The target is a GCN5 family acetyltransferase from Streptomyces. Its binding site is built from strands and loops bordered by helices, and mixes charged and polar side chains with aromatic and aliphatic ones.

Target sequence: MIETERLLLRPLHVSDVDVFVELHADPQVNRFVGSFSREQALERLTVIERQWAERGHGLCAIELKSSGEFIGRSGLQYWEQFDEVELGWTLRADQWGHGYATEAAQACLEWGFATLDDDYFTALMRPGNEASVRVAERLGFAPRREDHLQGRPVTVYAVDRPANLPAY

Starting design, a 70-residue minibinder: KYYRPILDSPAERKEFARLYREANEKLMERLAAEGVEPGSEAAWEAADEMFLAIGRENGFKVVETFDWAQ

The predicted pose of the binder on its target:
């Protein structure tokens, strides 16, 4: 689906349930994004598949090209509450420190502006998620507003579509 | 857990977002006045009730989901 120097990003499927559960079971990973029972993961992946079918975008599995190994997820998901599309990223903790989150998220961002009509994308940050804020800043996101998602405080970061793309 | 509406058109998406924003702002004011901590179980329960009320009062079908922000 989306290819980078080191990564392949493909739509998540319900067949990814076990790696999806494992990714989010790590306390270092789930601190801000939460975790899933297997049943919850299947339900979430079904929603992700439906979004791909209905909107043509969604969350991807991130695979290393060198080994085929699943290392995380990234992509563009729609929030009905805000009528906005969010870019997200989550990697296994043993894959941190290699620039993979930025590489995957940058590719999703470029794909999103090339493929979708949205004028901007968001990233919703819970308080204290400094690591994800640093990734967002490297991608060009900046704070846009404070908000609440179903009773929880979030800072909404955003990045605008480039005003012009050079022909070339 | 979270709730999501089933929306069939751009107009429905815009209308739902407008309704949610208005209701969410009022909810935040009410929770602050009641001393309810953001992110608490009580705040989540109130947000669920708000979401379901939007669906009921405006004819949107609503389903349960397990989304999470970063």
């Amino acid at each position: 689906m989306i290819e980078t120097e080191r990564l392949l990003l493909r739509p998540l499927h319900v067949s990814d349930v076990d790696v999806f559960v494992e990714l989010h079971a790590d306390p270092q990973v789930n601190r801000f994004v939460g975790s899933f029972s297997r049943e919850q993961a299947l339900e979430r992946l079904t929603v992700i598949e439906r979004q791909w079918a209905e909107r043509g975008h969604g969350l991807c599995a991130i695979e290393l090209k060198s080994s085929g190994e699943f290392i995380g997820r990234s992509g563009l998901q729609y929030w009905e509450q805000f009528d906005e599309v969010e870019l997200g990223w989550t990697l296994r903790a043993d894959q941190w420190g290699h620039g993979y989150a930025t590489e995957a998220a940058q590719a999703c961002l470029e794909w999103g502006f090339a493929t979708l009509d949205d004028d901007y994308f968001t990233a919703l940050m819970r308080p204290g998620n400094e690591a994800s804020v640093r990734v967002a800043e490297r991608l060009g996101f900046a704070p846009r507003r404070e908000d609440h998602l179903q009773g929880r405080p979030v800072t909404v970061y955003a990045v605008d579509r480039p005003a012009n793309l050079p022909a070339y | 857990k979270y709730y999501r509406p089933i929306l069939d058109s751009p107009a429905e998406r815009k209308e739902f977002a407008r309704l949610y924003r208005e209701a969410n702002e009022k909810l935040m004011e009410r929770l602050a006045a009641e001393g309810v901590e953001p992110g608490s179980e009580a705040a989540w329960e109130a947000a669920d009730e708000m979401f379901l009320a939007i669906g009921r009062e405006n004819g949107f079908k609503v389903v349960e989901t397990f989304d999470w922000a970063q």

All structures and binding effects described here are computed, not measured. Each round makes substitutions in the incumbent, the best binder so far.

What does N24M+D67S do? Asn24, in the binder's first helix, hydrogen-bonds to target Asp147 and the backbone of His148, while Asp67, in its tail, forms a salt bridge with target Arg44. The pair is expected to hurt and is dropped. The variant cannot be placed reliably on the target, but the loss of an amide and a negative charge, both of which had partners, is a plausible cause.

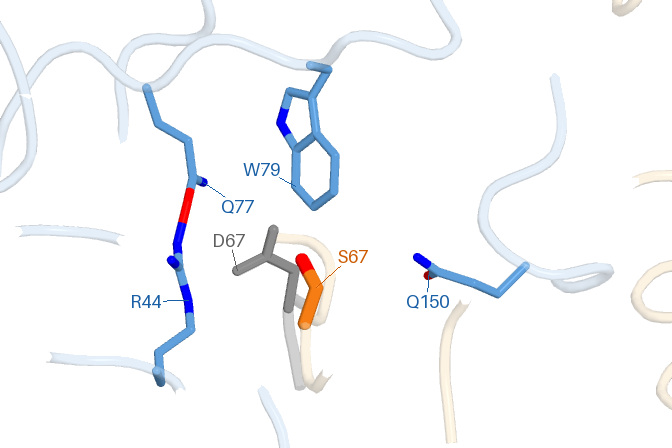
D67S is shown near target Arg44, Gln77, Trp79 and Gln150, with the old side chain gray, the new one orange and target residues blue. Dashes in these pictures mark polar contacts in a single prediction; the text goes by what most predictions agree on, which may be fewer bonds.

How does K1V+R13E fare? Binder Lys1 only grazes target Gln150, and Arg13, in the first helix, rests against target Tyr78 near the like charge of Arg55. The combination is predicted to destabilize the complex, so the incumbent stays. No dependable structure emerges. Lost packing on Tyr78 may outweigh any relief of repulsion, though the two substitutions cannot be separated.

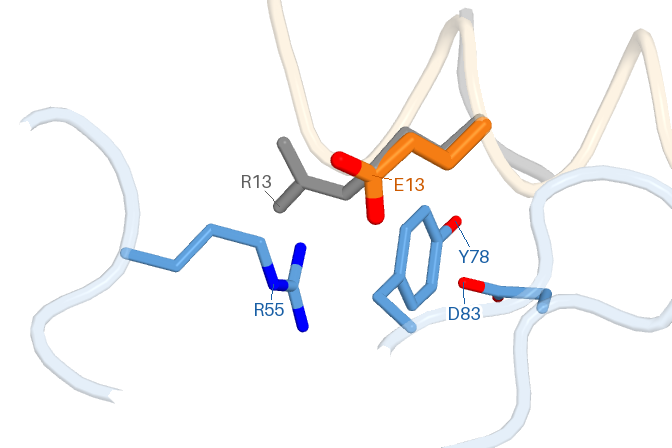
R13E is overlaid on the earlier pose beside target Arg55, Tyr78 and Asp83.

What follows from Y20F+F51V? Tyr20, in the first helix, contacts target Gln81 and hydrogen-bonds to the backbone of Gln150; Phe51, in the second, lies against both glutamines. This round is expected to hurt and is not kept. Its binding geometry is uncertain, but removing a hydroxyl and shrinking a ring to valine could cost both a hydrogen bond and packing.

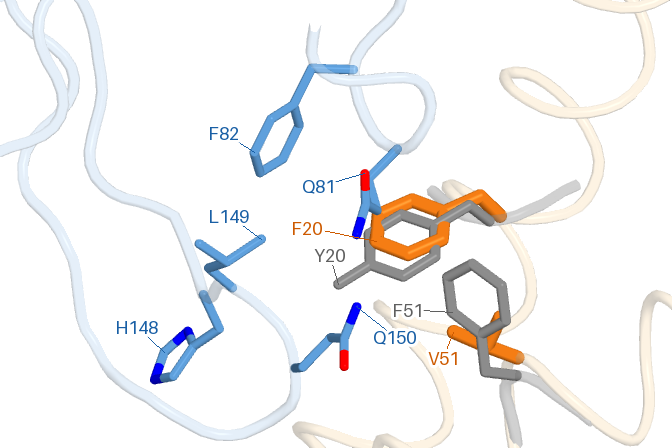
Y20F+F51V is overlaid on the earlier pose near target Gln81, Phe82, His148 and Gln150.

What about R4F+D67N? Arg4, on the binder's first strand, forms a salt bridge with target Glu80 and bonds to the backbone of Tyr78. It also sits near target Arg44, the partner of binder Asp67. The prediction is a less stable complex, and the incumbent holds. The new contacts are unknown, though neither replacement is charged, which points to lost salt bridges as a possible reason.

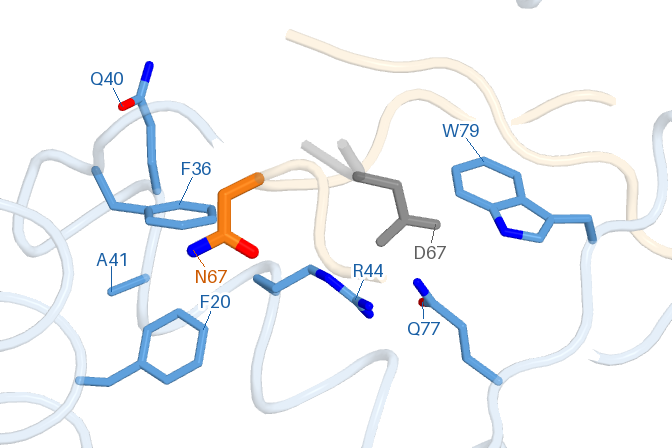
D67N is overlaid on the earlier pose near target Phe36, Gln40, Arg44 and Trp79.

How does F16R compare, given that Phe16 in the first helix leans on target Glu80? It is expected to hurt and is set aside. No bound arrangement is modelled with confidence. Although arginine could pair with glutamate, this position may depend more on a flat nonpolar surface.

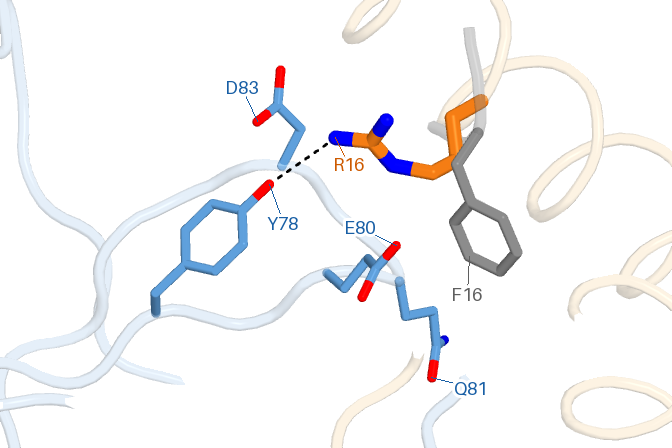
F16R appears with target Tyr78, Glu80, Gln81 and Asp83.

What comes of T65S+A69G? Thr65, on the second strand, brushes target Val47, and Ala69, in the tail, touches target Leu124. Predicted binding is about the same, and the incumbent remains. Ser65 skims target Arg44, while Gly69 makes faint contacts that include target Trp79 and Glu86. The deleted methyl groups probably contributed little.

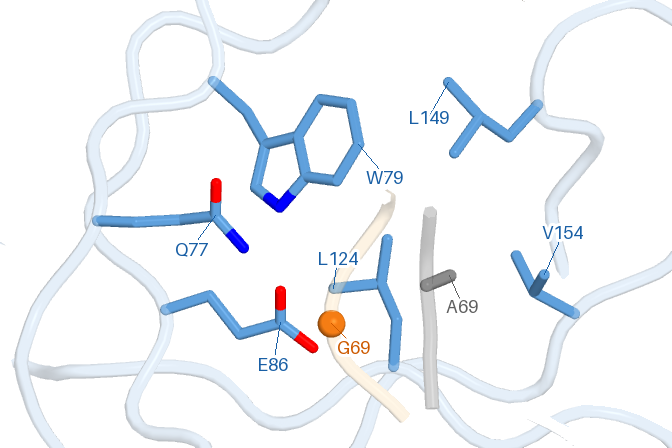
A69G is shown among target Trp79, Glu86, Leu124, Leu149 and Val154.

What happens when F16H changes the ring lying against target Glu80? It is predicted to destabilize the complex, so Phe16 stays. There is no trustworthy structure to inspect, but histidine and arginine are both more polar than phenylalanine, which suggests a preference for nonpolar packing.

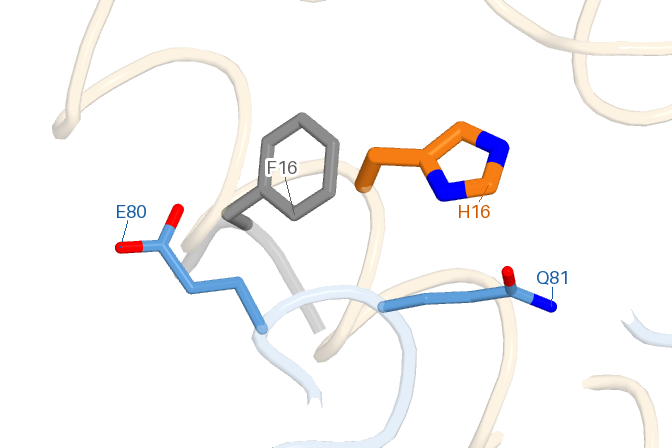
F16H is drawn beside target Glu80 and Gln81.

What is the effect of A43L, where Ala43 in the second helix just reaches target Gly151? The substitution is expected to hurt and is discarded. Its placement is unresolved; leucine may crowd the spot where binder Gly39 and target Gly151 form a backbone hydrogen bond.

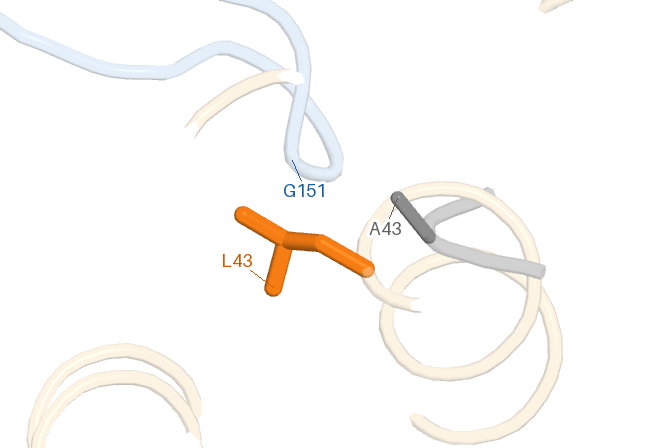
A43L is shown next to target Gly151.

Where does Y20L+F51H lead? Binder Tyr20 and Phe51 both meet target Gln81 and Gln150, the tyrosine bonding to the latter's backbone. Together the substitutions are predicted to destabilize the complex, leaving the incumbent in place. No reliable pose results. Both variants tried at position 20 lack its hydroxyl, a possible common cause, but both also alter position 51.

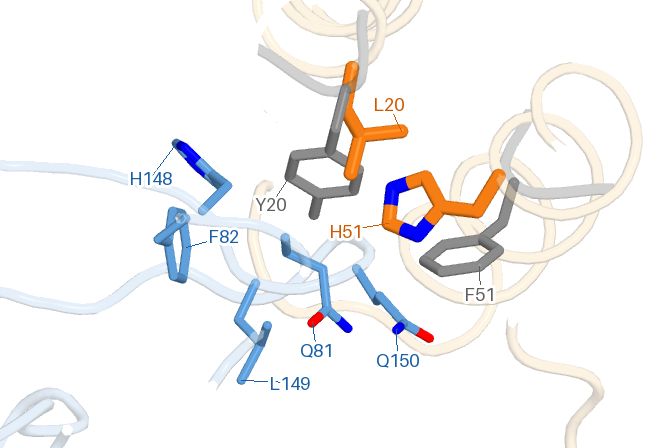
Y20L+F51H is overlaid on the earlier pose near target Gln81, Phe82, His148 and Gln150.

What does W44Y+D48Q do in the second helix? Trp44 lies against target Arg152, and Asp48 grazes target Gln150. The pair is expected to help and becomes the incumbent. Tyr44 now rests on target Gln150, while Gln48 has no lasting partner. Binder Ala17 gains contact with target Phe82, but the tail loses contacts with target Arg126, Gly88 and Trp89. These mixed shifts do not clearly explain the gain or assign it to either substitution.

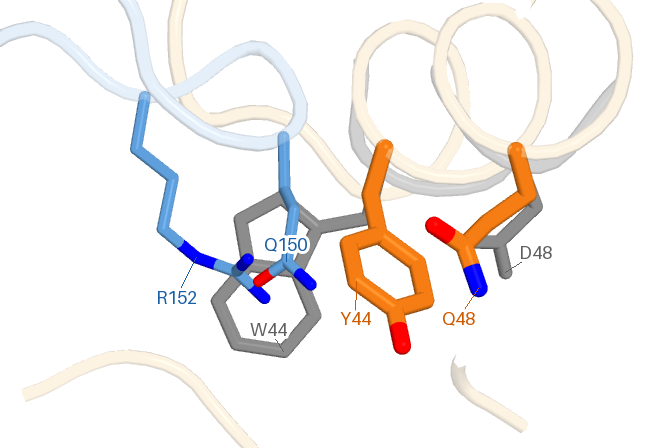
W44Y+D48Q appears with target Gln150 and Arg152.

How does A69F fare? In this incumbent, Ala69 only lightly touches target Trp79, Leu149 and Gln150. The substitution is predicted to stabilize the complex greatly and is carried forward. Phe69 nestles against target Arg126, Leu149, Arg152 and Val154. Its ring probably fills space that alanine leaves open between the aliphatic residues and the long arginine side chains.

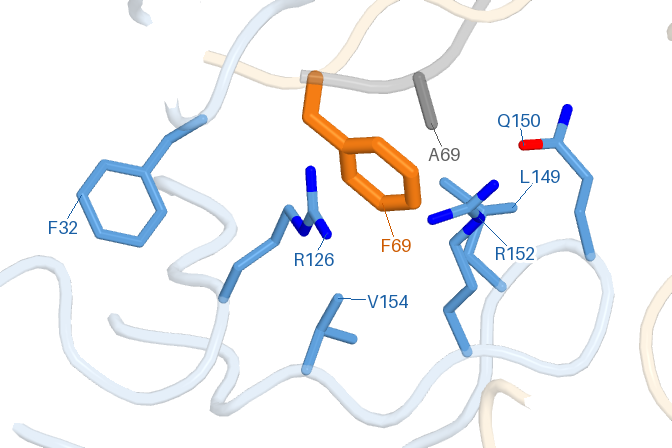
A69F is shown near target Arg126, Leu149, Arg152 and Val154, with the old binder overlaid on the new pose.

What follows from P38H+Q70H? Pro38, in a binder loop, sits against target Pro153, while Gln70 hydrogen-bonds to target Arg73 and contacts Glu86 and Gly88. This round is expected to hurt badly and is rejected. His38 keeps the Pro153 contact and bonds to target His148, but His70 merely brushes target Arg126. Binder Ala17 also loses target Phe82, although other contacts appear. Losing the glutamine's partners, the proline's rigidity or both may outweigh the additions.

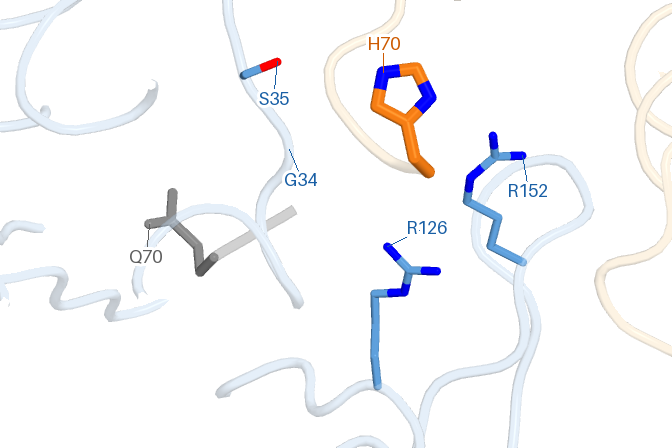
Q70H is shown near target Gly34, Ser35, Arg126 and Arg152, with the old binder overlaid on the new pose.

What about Y44Q+F51I, with Tyr44 resting on target Gln150 and Phe51 on target Gln81? The pair is predicted to stabilize the complex and joins the incumbent. Gln44 lies along target Arg152 and hydrogen-bonds to it, while Ile51 hardly reaches Gln81. Binder Tyr2 also bonds to Arg152, Tyr20 bonds to the backbone of target His148, and Phe16 gains target Gln81. Glutamine's amide oxygen suits an arginine donor, and the smaller isoleucine may let the first helix settle, but neither effect is isolated.

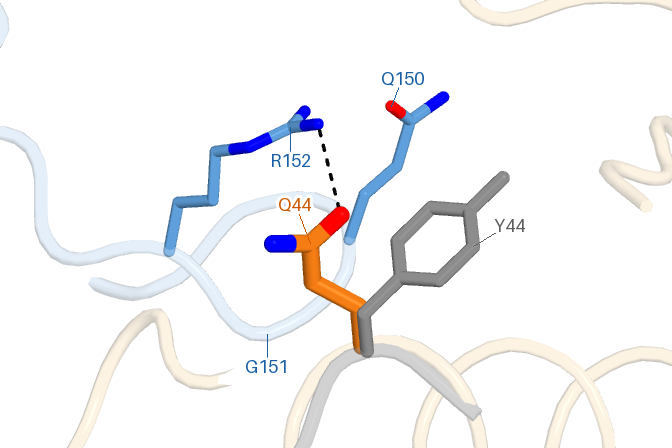
Y44Q is drawn with target Gln150, Gly151 and Arg152.

How does F16W compare, now that Phe16 contacts both target Glu80 and Gln81? It is expected to hurt severely, so phenylalanine is retained. Trp16 keeps only Glu80, binder Ala17 loses target Phe82, and binder Tyr20 loses its bond to target His148. The larger ring may displace the helix. Alongside arginine and histidine, this suggests that both size and polarity matter here.

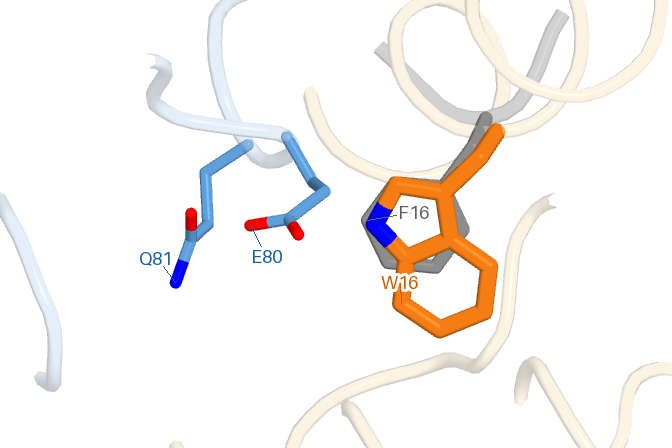
F16W is shown beside target Glu80 and Gln81.

What does the charge reversal R4E do? Binder Arg4 pairs with target Glu80 and lies near target Arg50. The reversal is predicted to destabilize the complex strongly and is dropped. Glu4 now sits near the like charge of Glu80. Trading attraction for repulsion probably outweighs the contacts that binder Tyr3, Tyr20 and Ile51 gain with target Gln150.

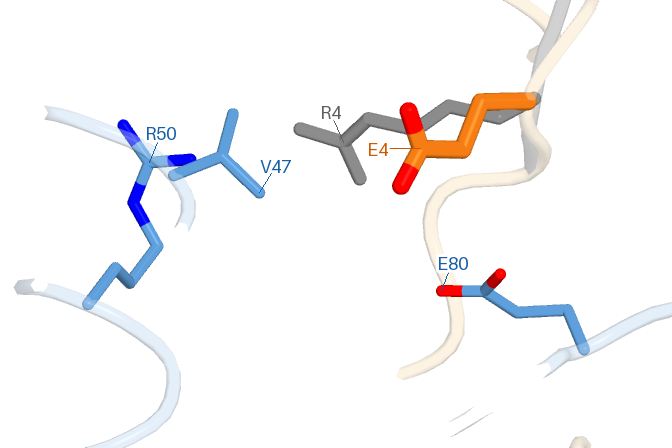
R4E appears with target Val47, Arg50 and Glu80.

What comes of D67S+W68S? In the incumbent's tail, Asp67 just grazes target Gln150, and Trp68 leans on target Arg44. Binding is expected to be essentially unchanged, and the incumbent stays. Ser67 makes a backbone hydrogen bond with Gln150, Ser68 has only glancing contacts, and binder Tyr2 loses its bond to target Arg152. Gains and losses may cancel. Asp67 also no longer has the salt bridge it held when N24M+D67S was tried.

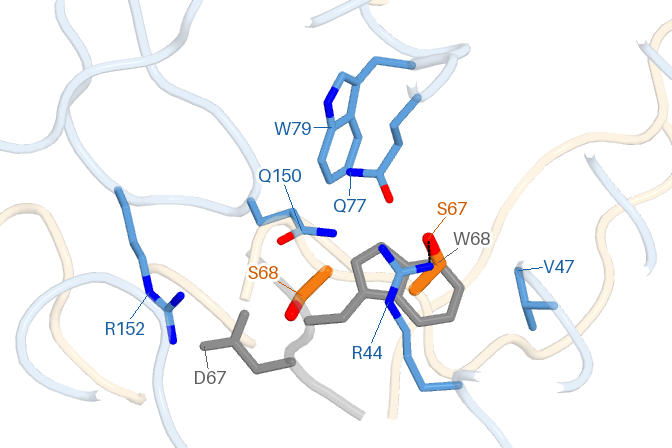
D67S+W68S is shown near target Arg44, Gln77, Trp79, Gln150 and Arg152.

The best design carries W44Q+D48Q+F51I+A69F. Its interface is modelled with confidence, and it is predicted to bind far better than the start.

Final sequence: KYYRPILDSPAERKEFARLYREANEKLMERLAAEGVEPGSEAAQEAAQEMILAIGRENGFKVVETFDWFQ

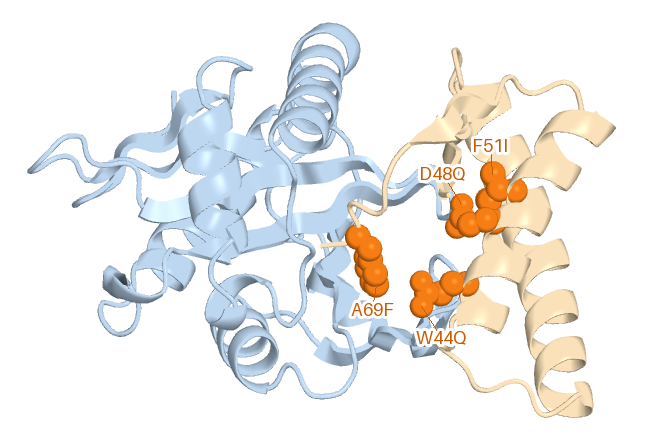
The whole final complex has the target in pale blue and the binder in pale orange, with side chains that differ from the start as orange spheres.

Against this target, the predictions most clearly favor phenylalanine at binder position 69, which in the final model meets target Trp79, Leu124, Arg126, Leu149 and Val154. They also favor arginine at 4 to pair with target Glu80, phenylalanine at 16 against target Glu80 and Gln81, and a small residue at 43 near target Gly151.

With less certainty, since these positions changed in pairs, they favor glutamine at 44 to bond to target Arg152, alongside isoleucine at 51. The same caution applies to keeping binder Tyr20 and Asn24, which bond to the backbone of target His148, and to keeping binder Pro38 and Gln70. Positions 65, 67 and 68 appear to tolerate serine in some backgrounds. The choices predicted to hurt on their own, and so best avoided, are an acidic residue at 4, a more polar or bulkier one at 16, and added bulk at 43.